Biochemist: The target is a NUDIX hydrolase from a Chloroflexota bacterium: MSTIDDWRRLSSEIIEDFRFFRLRKDVSRHPTSGRDHRFFIFEFPDWVNIMPITPEREVVFVNQFRHGTRELTLEIPGGIVDPGESAKEAGLREMFEESGYHAPDAIELGWVHPNPALQENRCWSFLAQDVSRVIDDDHVVGTGSEAIEVSKVPLDEIPGLLNDKLITHALTIAAFDHYWRWSGQVADHRSG

The starting minibinder is: SNLEPDTEEDKKIRKLVRKMMKEVVDEVAEENPDAEIDEESFELILKVFGNYMFRVFKKEPDEKKFRKKYRKIMDEIAEVHKRVAKERREAEQ

Co-folded model of the target and the binder:
């Protein structure tokens, strides 16, 4: 029975730098066969998303066109954590920039690896409670698209959207999983 | 996100924008002590709204219009902070 011994990395080089991420090529040696293999890795900064809940217990969504699928995708606000910025700060910033909503603070819910086969970064998920819109109307200029639409969905209806495949973005789904785990912990403490 | 790196002019604009934002936040915080805008909240506000206000000023570099627009936003932010601070105080009682 072979073990999961570490592959020995023989070389590592950045082969393209796209400003938002870098493409790295690693050459690694298989621990038992001795064969050398190439691996292409995307070096991303950390990502963040944030679940905004209004006092009326609605979740604020952004509807964005995603070029990978070339479809509109219903998501919670999110983006890249900028240099010199904490993930919490990035989450609140992206929430404002994409939806016009603000809260003074946010709760860290957890994190996931978006794709450990290809990426080493984390996506951090936050909860913003009692959010309010702080601009009149013309939505905040989001990155890349004026086609971002803001909508609100009652929190109780989210499981139905998931079941019906109306929410399909893996990182948005992971944030809801974090939320329900968090809310179950809060409920347990209150019920004693 | 912005794909282009900051030019030297962009750096100057960001410095001016940050200065103007700080002045407006100071004014609103002083006028609204019940919003409890402490140093940590102050810095958070500057980070959260900085990129948006930079774009506002870059599109229309008029300091009076900038301050007026940001003041309207800060008045709404202060109301959000007041509500949260009140709820926190009541929960502690």
């Amino acid at each position: 029975m072979s073990t999961i011994d570490d592959w020995r990395r023989l070389s590592s080089e950045i082969i393209e730098d796209f400003r938002f991420f870098r493409l790295r090529k690693d050459v690694s040696r298989h621990p038992t066969s001795g064969r050398d293999h190439r691996f292409f890795i995307f070096e991303f900064p950390d990502w963040v998303n944030i679940m905004p809940i209004t006092p009326e217990r609605e979740v604020v969504f952004v509807n964005q066109f995603r070029h990978g699928t070339r479809e509109l995708t219903l998501e919670i606000p999110g983006g890249i954590v900028d240099p010199g910025e904490s993930a919490k700060e990035a989450g609140l910033r992206e929430m404002f920039e994409e939806s016009g909503y603000h809260a003074p603070d946010a709760i860290e819910l957890g994190w996931v690896h978006p794709n450990p086969a290809l990426q080493e970064n984390r996506c951090w998920s936050f909860l913003a409670q009692d959010v309010s819109r702080v601009i009149d109307d013309d939505h905040v200029v989001g990155t890349g698209s004026e086609a971002i639409e803001v909508s609100k969905v009652p929190l109780d209806e989210i499981p139905g959207l998931l079941n019906d495949k109306l929410i399909t973005h893996a990182l948005t789904i992971a944030a809801f999983d974090h939320y329900w785990r968090w809310s179950g912990q809060v409920a347990d403490h209150r019920s004693g | 996100s912005n794909l282009e790196p900051d030019t030297e002019e962009d750096k100057k604009i960001r410095k001016l924008v940050r200065k103007m934002m700080k002045e407006v936040v100071d004014e609103v915080a002083e006028e609204n002590p019940d919003a409890e805008i402490d140093e940590e909240s102050f810095e958070l506000i500057l980070k959260v709204f900085g990129n948006y206000m930079f774009r506002v000023f870059k599109k229309e570099p008029d300091e009076k219009k900038f301050r007026k627009k940001y003041r309207k936003i800060m008045d709404e932010i202060a109301e959000v902070h007041k509500r949260v601070a009140k709820e926190r105080r009541e929960a502690e009682q």

All structures and effects here come from computational prediction, not measurement.

The first mutant changes binder leucine 3 to glutamate and glutamate 87 to lysine. Leu3 touches target Arg19 and Phe20, while Glu87 lies near target Asp130. Is that a gain or a loss for binding?

Structural biologist: A predicted gain, so this becomes the template for further edits. Glu3 makes no lasting contact, but Lys87, on helix 3, forms a salt bridge with target Asp130. Replacing repulsion with attraction probably helps, though the paired edits leave the credit uncertain.

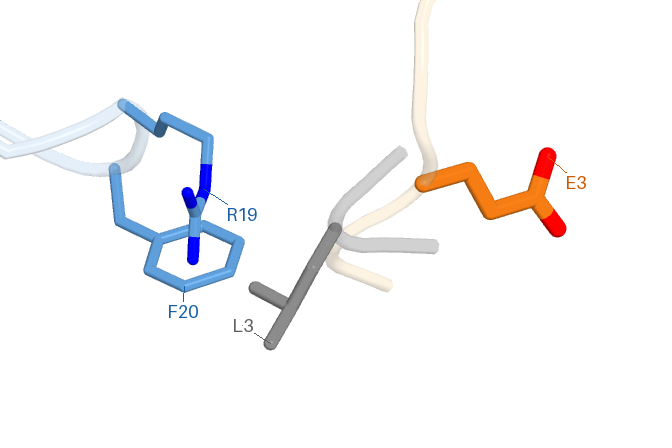
Leucine 3 to glutamate beside target Arg19 and Phe20, with the old side chain gray, the new one orange and target residues blue. Throughout, dashed lines are the polar contacts of just the one model drawn; the discussion ignores those that don't recur across predictions.

Biochemist: Binder Phe49 and Ile77 both touch target His102 and Val134, and Phe49 also meets target Phe96. True or false: changing phenylalanine 49 to tyrosine and isoleucine 77 to tyrosine weakens binding.

Structural biologist: True, predicted binding is far worse. Tyr49 hydrogen-bonds to target His102, but both tyrosines lose target Val134. Larger, more polar side chains may fit poorly here.

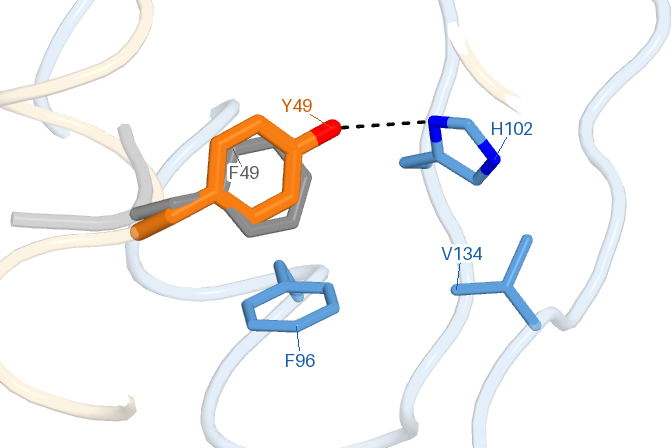
Phenylalanine 49 to tyrosine, with target Phe96, His102 and Val134.

Biochemist: In the binder's opening loop, Asn2 rests against target Phe20. Does asparagine 2 to tyrosine make it stick better?

Structural biologist: No, modelled binding stays roughly level, and the template stands. The ring adds contact with target Arg19, to no evident benefit.

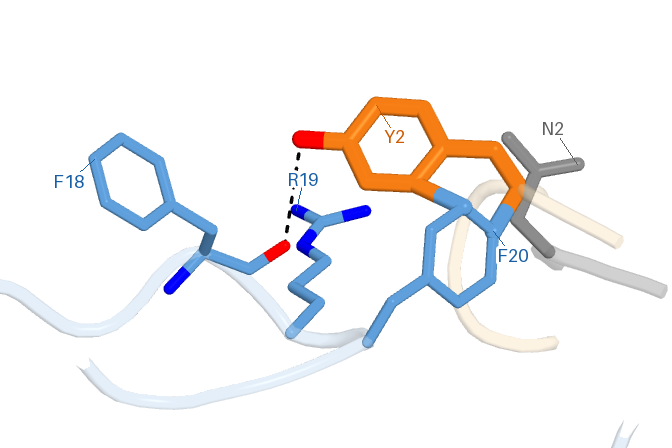
Asparagine 2 to tyrosine, with target Phe18, Arg19 and Phe20.

Biochemist: What is the net effect of isoleucine 77 to histidine, where helix 3 meets target His102 and Val134?

Structural biologist: A large predicted loss. His77 hydrogen-bonds to target His102 but leaves Val134, while binder His81 and Arg83 lose hydrogen bonds to target His102 and Ser132, respectively. As with tyrosine, a ring here may crowd its neighbours.

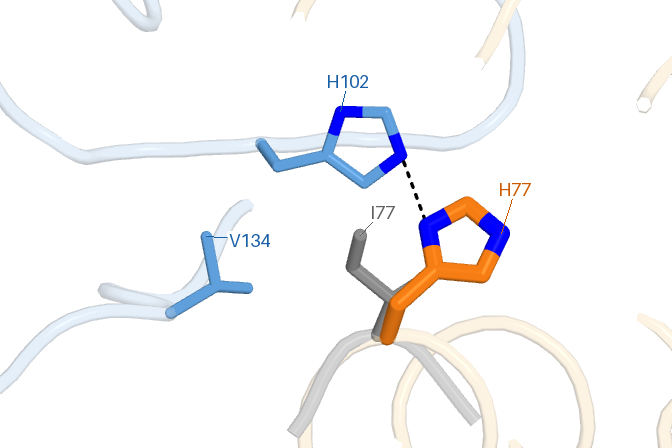
Isoleucine 77 to histidine, with target His102 and Val134.

Biochemist: Binder Lys47 pairs with target Glu89, and binder Glu76 touches target Val134. Do lysine 47 to arginine and glutamate 76 to lysine weaken or strengthen the grip?

Structural biologist: Neither, by prediction, so both are dropped. Arg47 trades its salt bridge for a hydrogen bond to the backbone of target Gly84, while Lys76 pairs with target Asp136. These changes may offset each other.

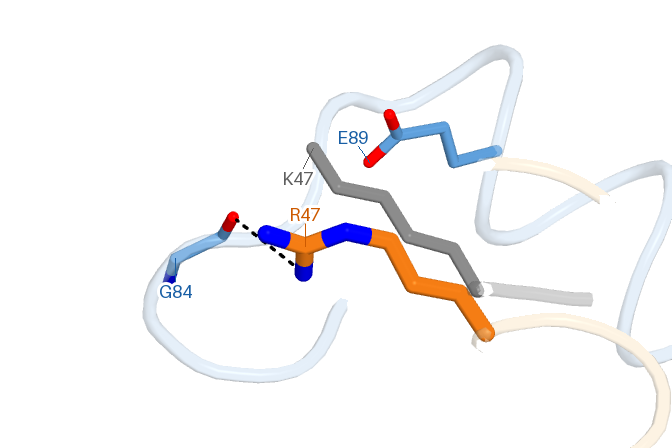
Lysine 47 to arginine, with target Gly84 and Glu89.

Biochemist: Binder Lys87 forms a salt bridge with target Asp130. Would lysine 87 to glycine be a gain or a loss?

Structural biologist: A computed loss. Glycine makes no lasting contact, which suggests the charge pair matters, although glycine may also loosen the helix.

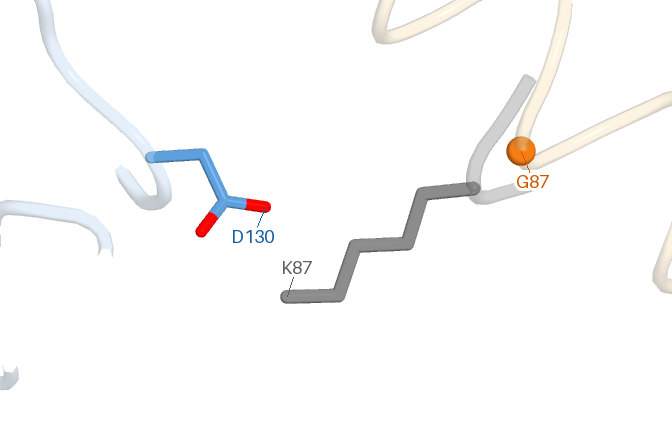
Lysine 87 to glycine, with target Asp130.

Biochemist: On helix 2, Phe49 lies against target Phe96, His102 and Val134. True or false: with phenylalanine 49 to histidine, the mutant binds less well than the template.

Structural biologist: False, it is predicted to bind better and becomes the template. His49 keeps only target Phe96, and binder Arg55 gains a salt bridge with target Glu97. The smaller, polar ring may let the helix settle differently.

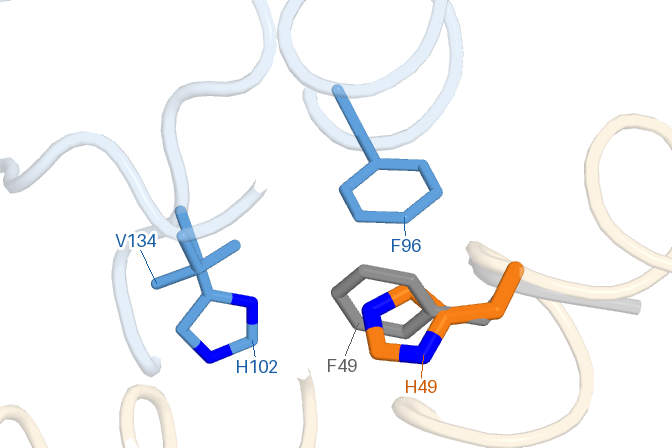
Phenylalanine 49 to histidine, with target Phe96, His102 and Val134.

Biochemist: Does isoleucine 77 to alanine, at the contact with target His102 and Val134, make the binder stick better?

Structural biologist: Yes, predicted binding improves, and Ala77 joins the template. It still touches target His102, which now hydrogen-bonds to binder His49. Binder Val80 also reaches target Ser132, and binder Arg83 reaches target Pro55. A small side chain probably allows a closer fit, consistent with both mutants carrying rings here faring badly.

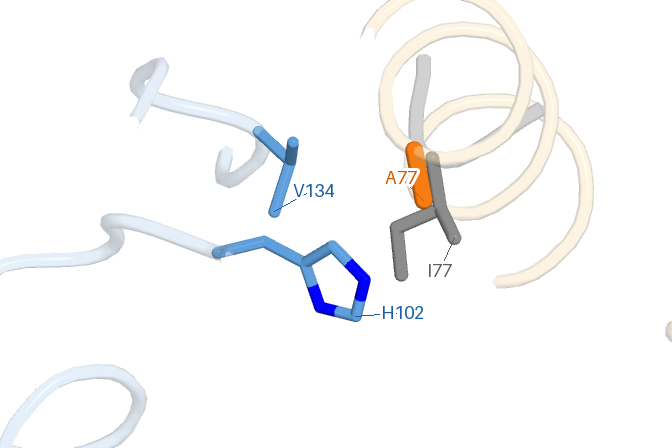
Isoleucine 77 to alanine, with target His102 and Val134.

Biochemist: Binder Val48 nestles against target Leu92 and Phe96. What is the net effect of valine 48 to aspartate?

Structural biologist: A net loss in modelled binding. Asp48 touches target Leu92 and Arg93 but not Phe96, and binder Arg55 loses its salt bridge. Placing a charge against this hydrophobic helix face is probably costly.

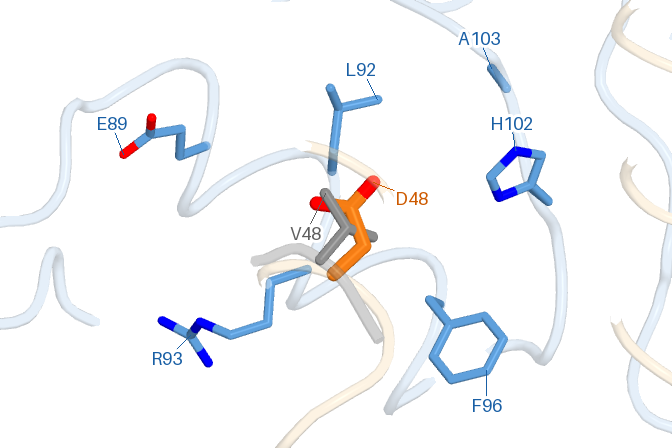
Valine 48 to aspartate, with target Leu92, Arg93 and Phe96.

Biochemist: Binder Lys72, on helix 3, pairs with target Asp136. Does lysine 72 to glutamine weaken or strengthen the grip?

Structural biologist: Neither, the expected grip is essentially unchanged. Gln72 has no stable partner, so that salt bridge seems dispensable. The template keeps lysine.

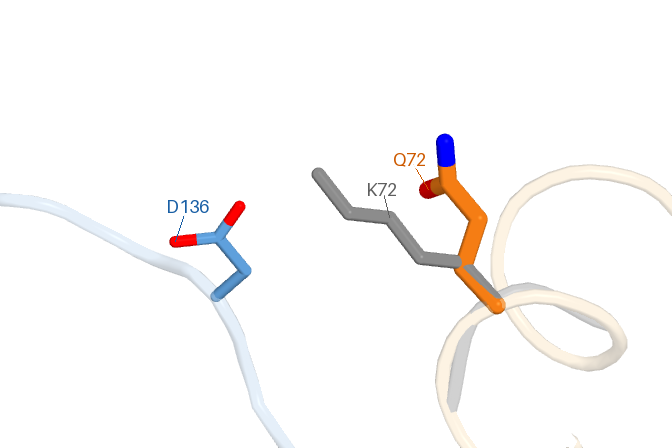
Lysine 72 to glutamine, with target Asp136.

Biochemist: Binder Asn51 only grazes target Asp82, Arg93 and Glu97. Is asparagine 51 to proline a gain or a loss?

Structural biologist: Neither one in the prediction, and it is not kept. Pro51 leans on target Arg93, while binder Val48 loses target Phe96. Proline usually strains a helix, and the contacts do not explain its tolerance in helix 2.

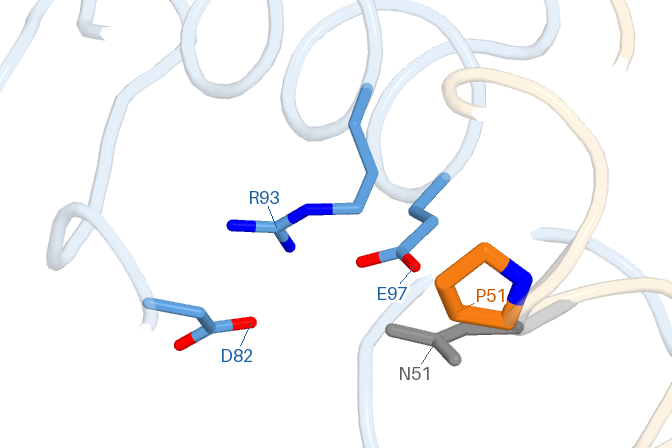
Asparagine 51 to proline, with target Asp82, Arg93 and Glu97.

Biochemist: Binder Ser1 brushes target Ile80, Asp82 and Glu94; binder His49 touches target Phe96 and hydrogen-bonds to His102. True or false: serine 1 to tyrosine with histidine 49 to phenylalanine weakens binding.

Structural biologist: True, as modelled. Tyr1 reaches target Phe20 and Thr143, and Phe49 regains target Val134, but the hydrogen bond and binder Arg55's salt bridge disappear. The earlier single edit at 49 suggests that losing histidine contributes.

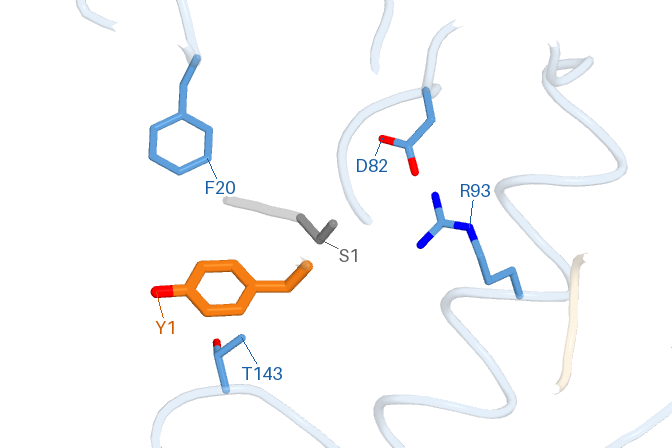
Serine 1 to tyrosine, with target Phe20, Asp82, Arg93 and Thr143.

Biochemist: On helix 2, Tyr52 contacts target Phe96 and Ile135. Does tyrosine 52 to leucine make the binder stick better?

Structural biologist: No, computed binding is about the same, so tyrosine stays. Leu52 meets target Phe96, Glu97 and Val140, apparently covering enough surface to replace the ring.

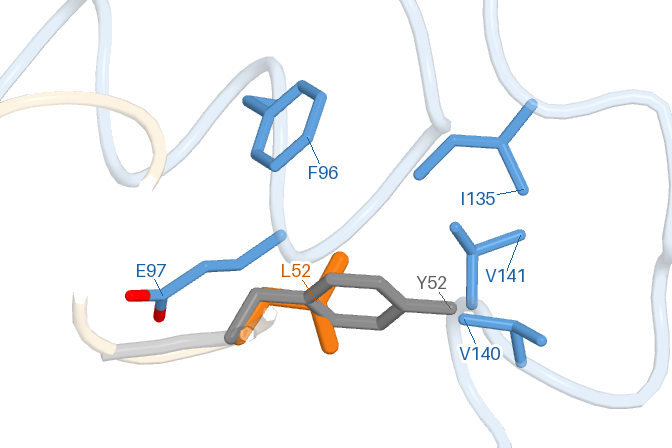
Tyrosine 52 to leucine, with target Phe96, Glu97, Ile135 and Val140.

Biochemist: Binder Pro5 skims target Arg19, and binder Tyr52 still meets target Phe96 and Ile135. What is the net effect of proline 5 to glutamine plus tyrosine 52 to isoleucine?

Structural biologist: A predicted net loss. Gln5 makes no lasting contact, and Ile52 finds the same partners as leucine, but binder Arg55 and Lys72 lose their salt bridges. Either a looser opening loop or isoleucine's branching near the helix backbone could be responsible.

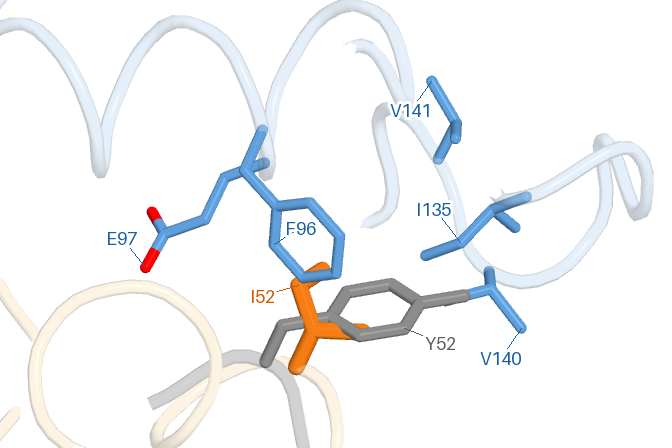
Tyrosine 52 to isoleucine, with target Phe96, Glu97, Ile135 and Val140.

Biochemist: On helix 3, Arg83 touches target Pro55 and hydrogen-bonds to target Ser132 and the Asp130 backbone. Does arginine 83 to leucine weaken or strengthen the grip?

Structural biologist: Neither, the modelled grip holds, and arginine stays. Leu83 sits against target Pro55 and Asp130, so nonpolar contact may make up for the hydrogen bonds.

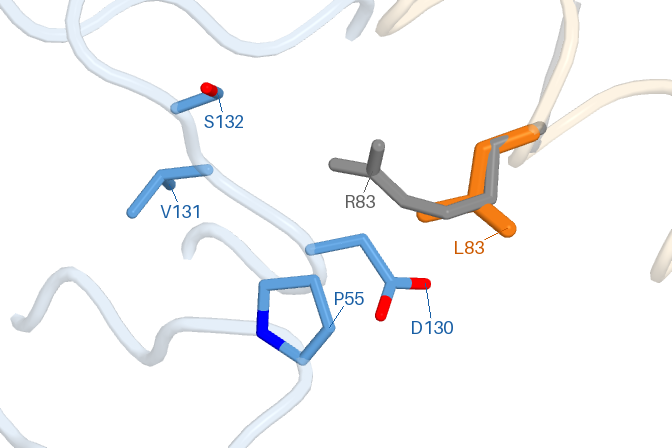
Arginine 83 to leucine, with target Pro55, Asp130, Val131 and Ser132.

Biochemist: Binder His49 engages target Phe96 and His102, while Glu60, in a binder loop, has no regular partner. Would histidine 49 to methionine with glutamate 60 to aspartate be a gain or a loss?

Structural biologist: A predicted loss. Met49 touches both target residues without the hydrogen bond, and Asp60 remains unengaged. Position 49 is the likelier cause, though this mutant does not isolate it.

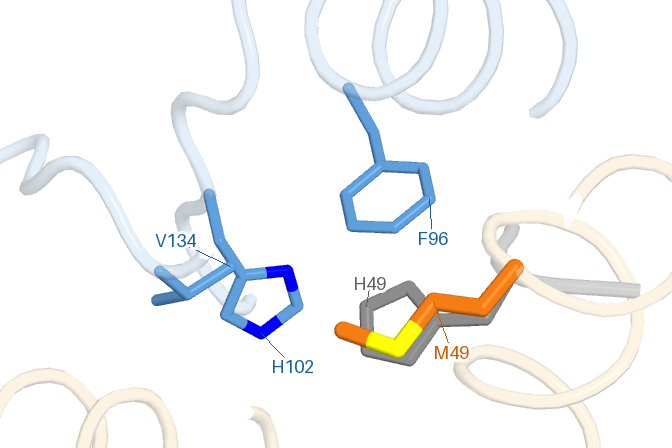
Histidine 49 to methionine, with target Phe96, His102 and Val134.

Biochemist: Binder Val48 contacts target Leu92 and Phe96; binder Arg83 contacts target Pro55, Asp130 and Ser132. True or false: valine 48 to arginine with arginine 83 to glutamate weakens binding.

Structural biologist: True, it is expected to bind less well. Arg48 adds contacts, including a hydrogen bond to the backbone of target Ala103, but Glu83 disengages and binder Arg55 loses its salt bridge. Burying charge at 48, or repulsion between Glu83 and target Asp130, could explain it.

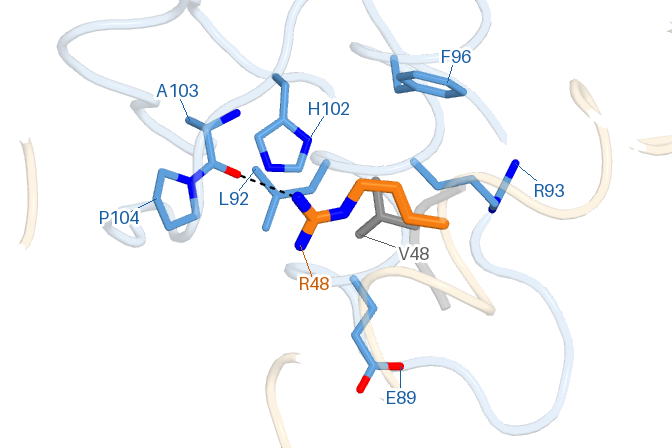
Valine 48 to arginine, with target Leu92, Arg93, Phe96, His102 and Ala103.

Biochemist: Which design is best overall?

Structural biologist: The template carrying leucine 3 to glutamate, phenylalanine 49 to histidine, isoleucine 77 to alanine and glutamate 87 to lysine. Its predicted binding is far better than the start's, and its interface is modelled with confidence.

Its sequence is: SNEEPDTEEDKKIRKLVRKMMKEVVDEVAEENPDAEIDEESFELILKVHGNYMFRVFKKEPDEKKFRKKYRKIMDEAAEVHKRVAKKRREAEQ

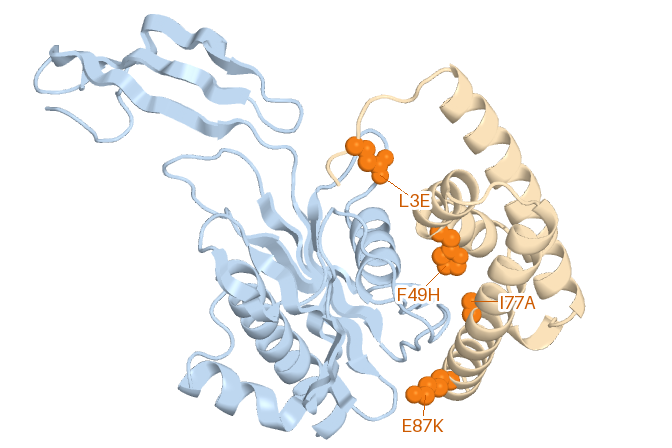
The final complex, with the target pale blue, the binder pale orange and side chains that differ from the start as orange spheres.

Biochemist: What does this target want from a binder?

Structural biologist: The predictions favor an interface carried by binder helices 2 and 3. Against target Leu92 and Phe96, they favor hydrophobic side chains: valine at 48, and tyrosine or leucine at 52. Around target His102, they favor histidine at 49 and a small residue at 77. Opposite target Asp130, they favor a positive charge at 87, with arginine or leucine at 83. Binder Val80, His81 and Val84 cover target Pro104, though no mutant tests them.

They disfavor rings at 77, aspartate at 48 and glycine at 87. Arginine at 48 and glutamate at 83 are also suspect, but are only seen together. Extra contacts from the opening loop bring no clear predicted benefit.